Fitting a nanobody to a PIN-family toxin

How can one binder satisfy a surface that mixes greasy, aromatic and charged groups? The site on this target, a putative PIN-family toxin component from unclassified Armatimonadota, sets tryptophan, tyrosine and aliphatic side chains alongside arginine and several acids. A binder has to cover the nonpolar parts without leaving buried charges or backbone groups short of partners.

Target sequence: MNVVLDTNTIVSAIGWDGPPRRVLLALRVGRHALITSPDLLGELTAVLRYPRLHPIAGHPLLAEVLAWIHRPEHLVYPLEHVDVIRADPADNMVLEAAIAGKADAIVSGDQHLLALKQFRGIPVMAAAAFASAHL

Starting nanobody: QVQLQESGGGLVQAGGSLRLSCAASGSLLEFISVGWYRQAPGKQRELVAHSVMTVGTDYADSVKGRFTISRDNAKNTVYLQMNSLKPEDTAVYYCNAFELRSASSPIDYWGQGTQVTVSS

Modelled complex:
């Protein structure tokens, strides 16, 4: 499957031994394909610079995940801009990447994205639900 | 809306100990960090301790070795064990939970605070 991960799913995959980590590692070993974009990579960089996340800099998975996520085979370049989620414009970047990459699923813990249930036929689900259905 | 409720504050002699508790209305696993801040009279609120997912903890230099943050995820409760208390530890202690949905959407949740008074 072609899968978009939101930024907090990636951060949670590094920070917790739980469903987000199971999903990320399944993509890393090639069970599914990651879709990302320059905007989503920029968002991840900005989140990781928050002082509250400083302890994450020493986590052994961080460097490996960053190197893998930045590989060019994951990149799509969205041409369509959407304004579906007004409360958090960063959520629209997730939808834009999903369109550009012809995603089969969006994995997110964000309540605004999850409330859509689907976007243009693309299901939106939490990491636990993705893991249960596809791992 | 997340609600945080502190307890365990009070009056204690210098060198004594207290354990603060913070009960969350939701799962602690939803937050990037949980922790404790304090505010002494006439001072700004300052970090005491926070626990960042499973990756680590940070402590203010003034409390390192004396205070320990811990959590019970089954009870959705955060603790601050305060040992070797000093008069300068006198403050209102606030529980904090930090949620980061995006780089532009940080959310801090705060409790109402619990008073800790350390007498000489």
């Amino acid at each position: 499957m072609n899968v978009v991960l939101d930024t907090n799913t990636i951060v949670s995959a590094i920070g917790w031994d739980g469903p987000p980590r199971r999903v990320l590692l399944a993509l890393r070993v090639g069970r599914h394909a990651l879709i990302t974009s320059p905007d989503l990579l920029g968002e991840l960089t900005a989140v990781l610079r928050y002082p509250r996340l400083h302890p994450i800099a020493g986590h052994p998975l961080l460097a490996e995940v960053l190197a893998w996520i930045h590989r060019p085979e994951h990149l799509v370049y969205p041409l369509e801009h959407v304004d579906v989620i007004r409360a958090d414009p960063a959520d629209n970047m997730v939808l834009e990447a999903a369109i550009a990459g012809k995603a089969d699923a969006i994995v997110s813990g964000d309540q605004h994205l999850l409330a859509l249930k689907q976007f243009r036929g693309i299901p939106v689900m939490a990491a636990a639900a993705f893991a249960s259905a596809h791992l | 809306q997340v609600q945080l409720q502190e307890s365990g504050g009070g009056l204690v002699q210098a060198g004594g100990s207290l354990r603060l508790s913070c009960a969350a209305s939701g799962s602690l696993l939803e937050f990037i960090s949980v922790g404790w801040y304090r505010q002494a009279p006439g001072k700004q609120r300052e970090l005491v301790a926070h626990s960042v997912m499973t990756v680590g903890t940070d402590y203010a230099d003034s409390v390192k070795g004396r205070f320990t943050i811990s959590r019970d995820n089954a009870k959705n409760t955060v603790y601050l064990q305060m040992n070797s208390l000093k008069p300068e530890d006198t403050a209102v202690y606030y529980c904090n939970a930090f949620e980061l949905r995006s780089a532009s959407s940080p959310i801090d949740y705060w409790g109402q605070g619990t008073q800790v008074t350390v007498s000489s």

Numbering runs sequentially along each chain and follows no antibody scheme. All structures and binding outcomes here come from computation, with no experimental measurement behind them.

In the starting model, the binder's CDR1 and CDR2 loops lie against the target's loop residue W16 and nearby helical residues, including G15, L53 and P55. CDR3 reaches the target's E43, Y50, R52 and D88. Every edit is in the binder, and each mutant is made from and compared with the baseline, the best design so far.

1. Q: How would S to T at position 102 and A to P at position 103, both in CDR3, change engagement with the target?

A: They greatly weaken predicted engagement. In the baseline, S102 hydrogen-bonds to target D88, while A103 rests on target A46 and bonds through its backbone to target E43 and Y50. The mutant has no reliable pose. Proline lacks a backbone NH and threonine adds a branch, so either could disturb this closely fitted turn.

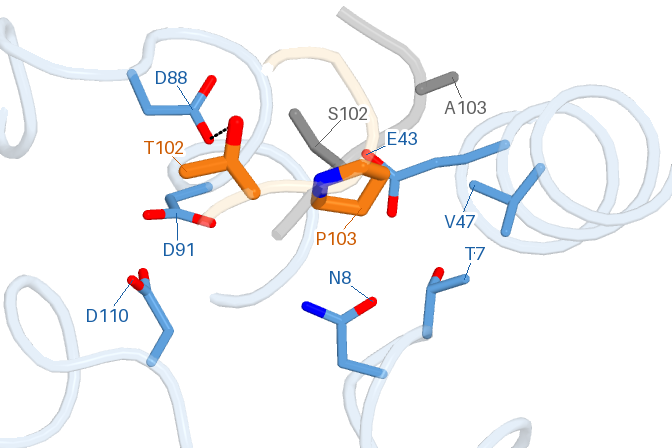
The edits A to P at position 103 and S to T at position 102 near target E43, V47 and D88, with old side chains gray, new ones orange and target residues blue. Only one of the repeated predictions is pictured each time, with dashes for its possible hydrogen bonds; the text follows the consensus of the predictions, so the two can differ.

2. Q: What is the expected binding outcome of V to L at position 55, in CDR2, with A to F at position 103?

A: Probably much diminished binding. Binder V55 sits against target P55, I56 and H59, and A103 against target A46. Both replacements are hydrophobic but larger, and the model cannot place the mutant with confidence. Crowding at either spot is a plausible cause.

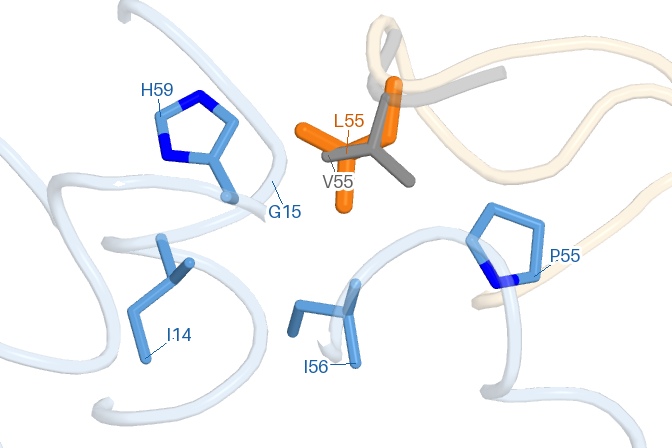
V to L at position 55, shown with target P55, I56 and H59.

3. Q: For binding, is S to W at position 33, in CDR1, with P to R at position 106, in CDR3, a gain, a loss or neutral?

A: A large predicted loss. Binder S33 only grazes target R52, and P106 lies against target Y50. No dependable pose emerges. Tryptophan may be too bulky, or arginine may sacrifice proline's rigidity while bringing a like charge toward target R52.

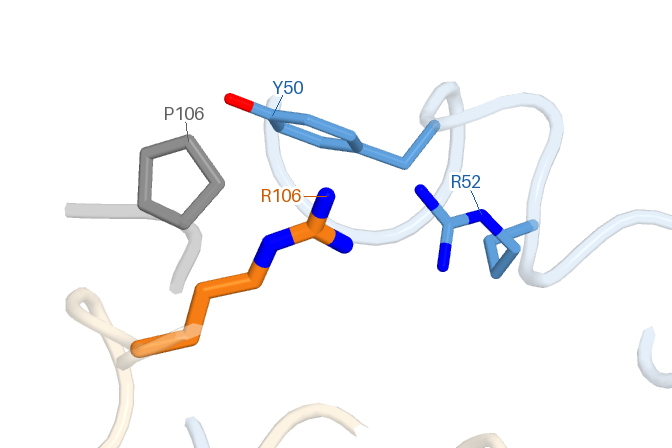
P to R at position 106 beside target Y50 and R52, with the mutant laid onto the earlier design's pose.

4. Q: Will L to T at position 29, in CDR1, and I to T at position 107, in CDR3, let the binder engage more strongly?

A: Yes, more strongly in the model. Binder T29 keeps leucine's contact with target W16 and adds a backbone hydrogen bond to it, perhaps because a shorter side chain lets the loop approach. Position 107 has no lasting target contact either way, though it could influence the loop's shape. Both edits enter the baseline.

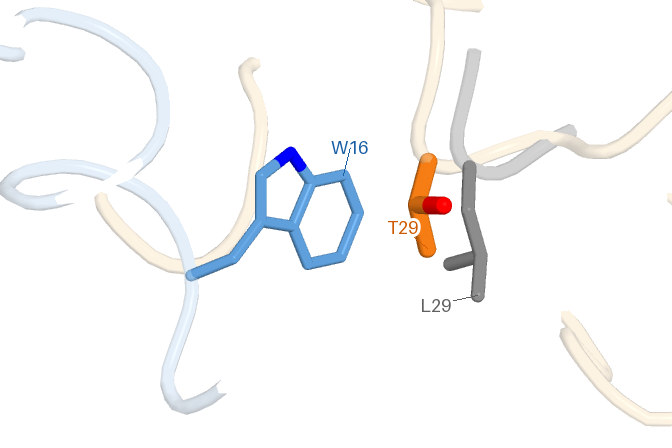
L to T at position 29, next to target W16.

5. Q: How would S to K at position 105 and D to N at position 108, both in CDR3, change engagement?

A: Predicted engagement falls sharply. Binder S105 barely reaches target D88, while D108 forms a salt bridge with target R52. Lysine could in principle pair with D88, but asparagine gives up the charge that pairs with R52. The mutant finds no convincing pose, and the lost charge is one possible reason.

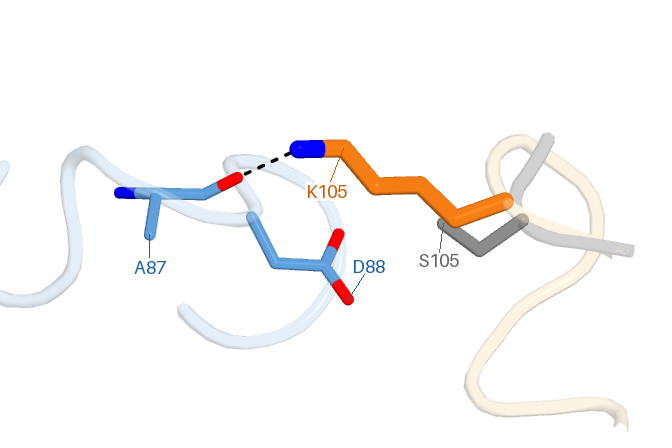
S to K at position 105, near target A87 and D88.

6. Q: What is the expected binding outcome of T to Y at position 29 with S to N at position 104, in CDR3?

A: Probably far weaker binding. Binder T29 touches and hydrogen-bonds to target W16, and S104 brushes target D88. The mutant's placement is uncertain, so there is no evidence that tyrosine stacks on the tryptophan. Its ring may not fit, or asparagine may upset the CDR3 turn.

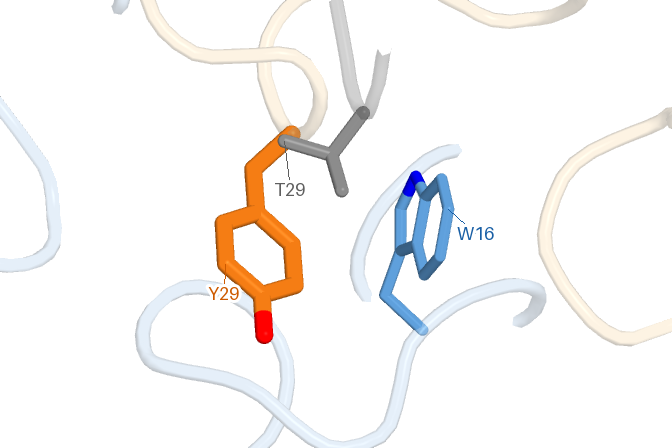
T to Y at position 29, alongside target W16.

7. Q: Label the mutant with R to I at position 101 and S to L at position 105, both in CDR3, as gain, loss or neutral.

A: Loss, and a large one by prediction. In the baseline, R101 makes a salt bridge with target D110, and S105 lies at the edge of target D88. No trustworthy pose remains. Greasy side chains probably suit this acidic patch poorly, since they cannot replace the water around its carboxylates.

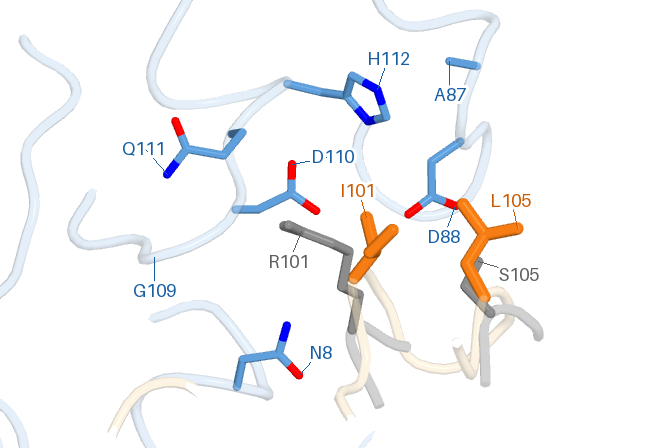
R to I at position 101 and S to L at position 105, with target N8, D88 and D110.

8. Q: Will S to P at position 105 and D to E at position 108 let the binder engage more strongly?

A: No, far less strongly, as modelled. The baseline pairs D108 with target R52 and has S105 just within reach of target D88, but the mutant lacks a credible pose. Glutamate keeps the charge, so charge alone does not rescue this pair of edits. Its extra length may misplace the salt bridge, or proline may distort the loop.

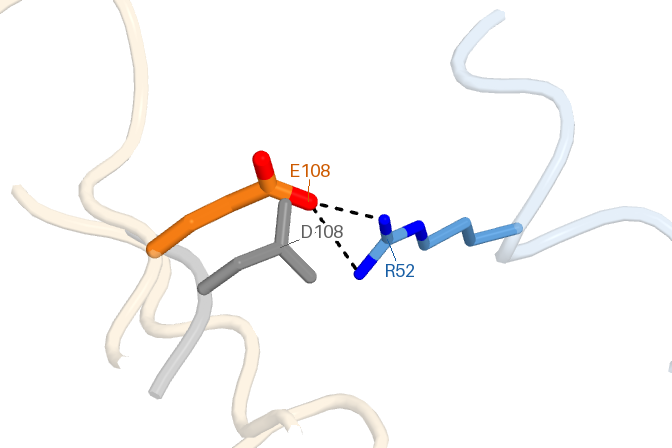
D to E at position 108, beside target R52.

9. Q: How would T to S at position 54 and D to E at position 58, both in CDR2, change engagement?

A: They strengthen predicted engagement. Binder S54 preserves threonine's hydrogen bonds to the backbone of target G15 and its contact with target W16. Binder E58 settles against target P55, which aspartate hardly reached, although binder V55 loses touch with target I56. The longer acid may supply useful packing, but neither edit is tested alone. Both are carried forward.

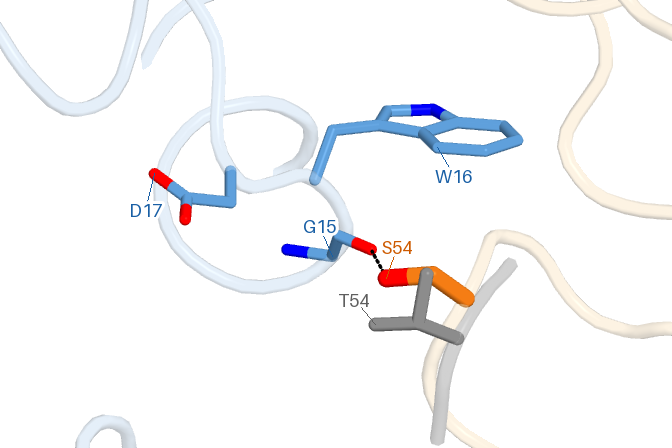
T to S at position 54, with target G15, W16 and D17.

10. Q: What is the expected binding outcome of S to D at position 54 with T to A at position 57, also in CDR2?

A: Probably improved binding. Binder D54 retains the backbone-to-backbone bond with target G15 and the contact with target W16, but drops serine's additional bond to G15. Position 57 makes no steady target contact before or after. The contacts do not explain the improvement. Both edits join the baseline.

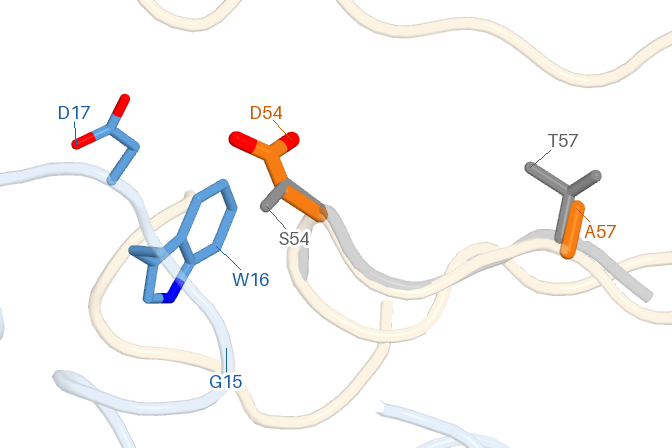
S to D at position 54 and T to A at position 57, shown with target G15, W16 and D17.

11. Q: Is S to E at position 33 with S to Q at position 102 a gain, a loss or neutral?

A: A large computed loss. Binder E33 goes beyond serine's glancing contact to form a salt bridge with target R52, and binder L100 picks up target V11. However, Q102 trades the hydrogen bond to target D88 for packing against target E43, A90 and D91. Binder I32, R101 and A103 lose their links to target R52, N8 and A46, respectively. The new salt bridge apparently cannot pay for the rearrangement.

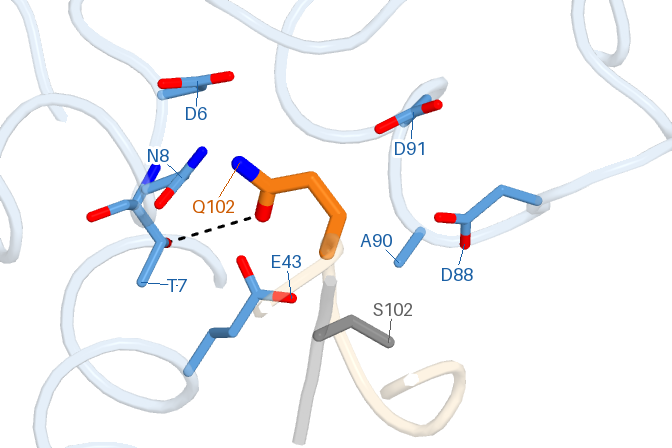
S to Q at position 102, among target E43, D88, A90 and D91.

12. Q: Will L to I at position 28 and T to I at position 29, both in CDR1, let the binder engage more strongly?

A: No, about as strongly in the prediction, so the baseline stands. Position 28 loses a faint contact with target W16. Binder I29 still lies against W16 but lacks the backbone hydrogen bond. That bond therefore seems dispensable, and the branched shape shared by threonine and isoleucine may matter more.

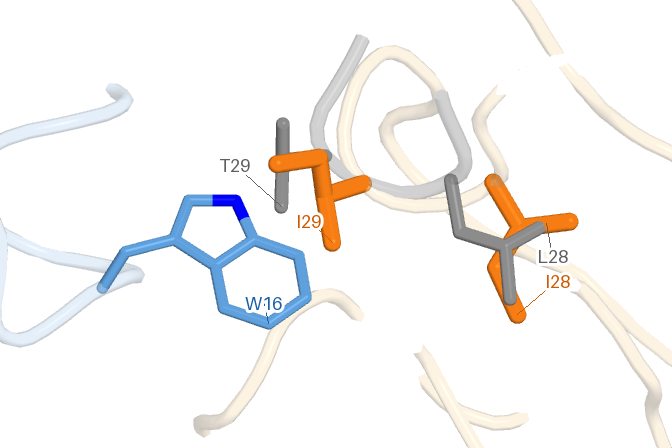
T to I at position 29 and L to I at position 28, near target W16.

13. Q: How would N to S at position 96, in CDR3, and A to T at position 103 change engagement?

A: They weaken modelled engagement considerably. Binder S96 still hydrogen-bonds to target R52. T103 touches target D6 and E43 and bonds to E43, but alanine's backbone bonds and its contact with target A46 are gone. Binder Y37 gains target R52 as I32 loses it, and binder E58 reaches target H54, suggesting a shifted pose. As with proline and phenylalanine, position 103 may lack room for more than alanine.

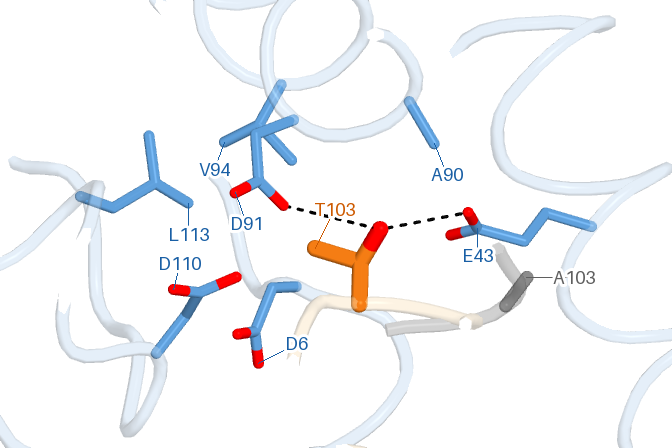
A to T at position 103 near target D6 and E43, with the old binder laid onto the new pose.

14. Q: What is the expected binding outcome of N to L at position 96 with R to Y at position 101?

A: Probably diminished binding. Leucine cannot make asparagine's hydrogen bond and only skims target R52, which binder I32 also releases. Y101 lies against target N8, G109 and D110, while the backbone bond to N8 passes from binder position 101 to L100. The added packing may not make up for poorer support of R52 or for removing a positive charge near target acids.

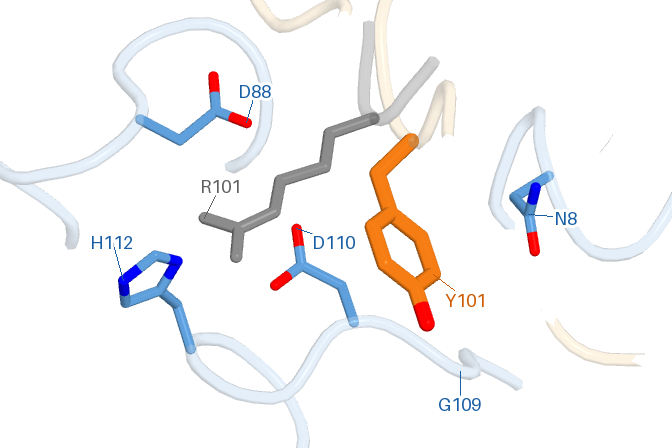
R to Y at position 101, with target N8, G109 and D110.

15. Q: Label the mutant with E to V at position 58 and L to F at position 100, in CDR3, as gain, loss or neutral.

A: Loss, predicted to be large. Binder V58 scarcely reaches target P55, where glutamate rested. F100 keeps leucine's contact with target Y50, adds target V11, V47 and L53, and bonds through its backbone to target N8. Binder S33 gains target R52, but I32, R101 and A103 lose target R52, N8 and A46, respectively. The ring may fill its hydrophobic niche at the cost of displacing its neighbours.

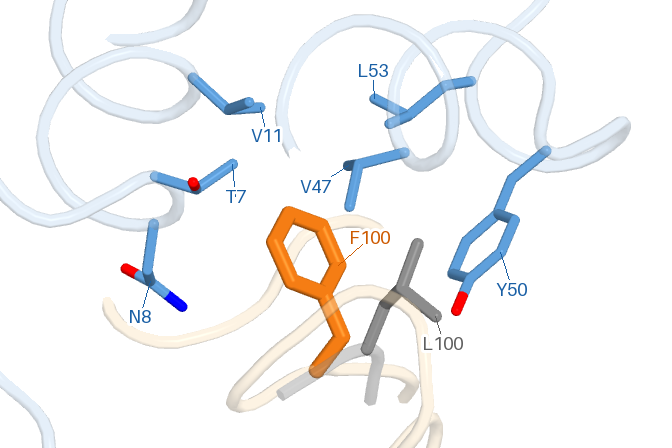
L to F at position 100, among target V11, V47, Y50 and L53.

16. Q: Will M to L at position 53, in CDR2, and D to I at position 54 let the binder engage more strongly?

A: No, the model expects much weaker engagement. Binder M53 nestles against target V11, G15 and W16, and D54 holds the backbone bond to G15. The mutant cannot be placed reliably. Branched leucine may not follow methionine's flexible path, or isoleucine may be unsuited to a spot that accepts small polar residues.

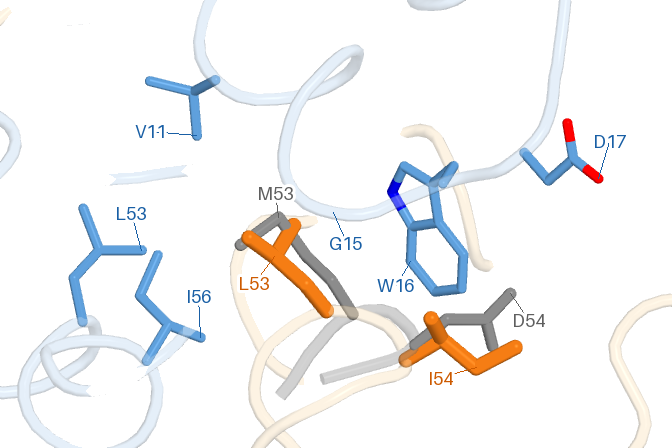
M to L at position 53 and D to I at position 54, beside target V11, G15 and W16.

17. Q: How would D to H at position 54 and F to Y at position 98, in CDR3, change engagement?

A: They greatly weaken computed engagement. Binder D54 lies against target G15 and W16, and F98 against target Y50 and R52. No well-defined pose results. Histidine may crowd the backbone pairing, or tyrosine's hydroxyl may find no room or partner.

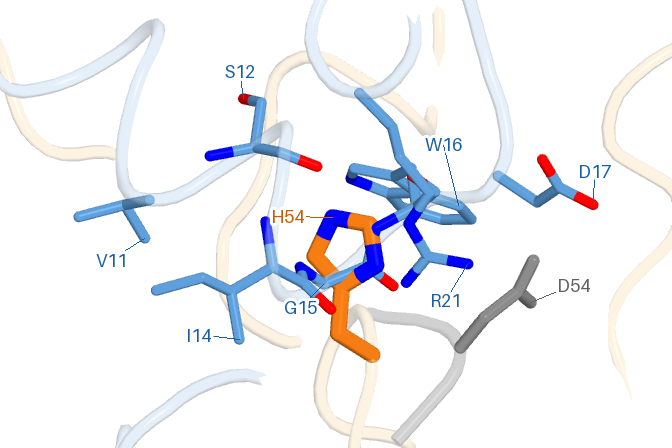
D to H at position 54 near target G15, W16 and D17, with the mutant laid onto the earlier design's pose.

The best design overall is mutant 10, which carries T29, D54, A57, E58 and T107. It has a confidently modelled interface and is predicted to bind far better than the start.

Final sequence: QVQLQESGGGLVQAGGSLRLSCAASGSLTEFISVGWYRQAPGKQRELVAHSVMDVGAEYADSVKGRFTISRDNAKNTVYLQMNSLKPEDTAVYYCNAFELRSASSPTDYWGQGTQVTVSS

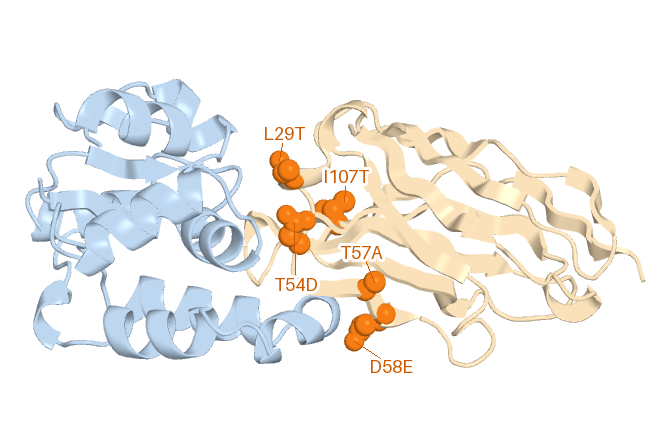
The whole final complex, with the target pale blue, the binder pale orange and side chains that differ from the start as orange spheres.

What does this target want from a binder? Because the edits come in pairs, preferences at single positions remain inferences. Around target G15 and W16, the predictions favor a branched T or I at binder position 29, flexible M53, and a small polar residue at 54 that keeps the backbone bond to G15. Binder framework residue R71 also rests on W16. Against target P55, they favor compact valines at binder positions 52 and 55 and the reach of E58.

Target R52 is held by the binder's acidic D108 and hydrogen-bonding N96, with packing from I32, H50 and F98. Target Y50 takes nonpolar cover from binder F98, L100 and P106. Toward the target's acids, the predictions favor keeping the binder's positive R101 and small S102, A103, S104 and S105. They disfavor extra bulk or proline in that turn, greasy residues facing the acids, and new contacts that come at the expense of the existing fit.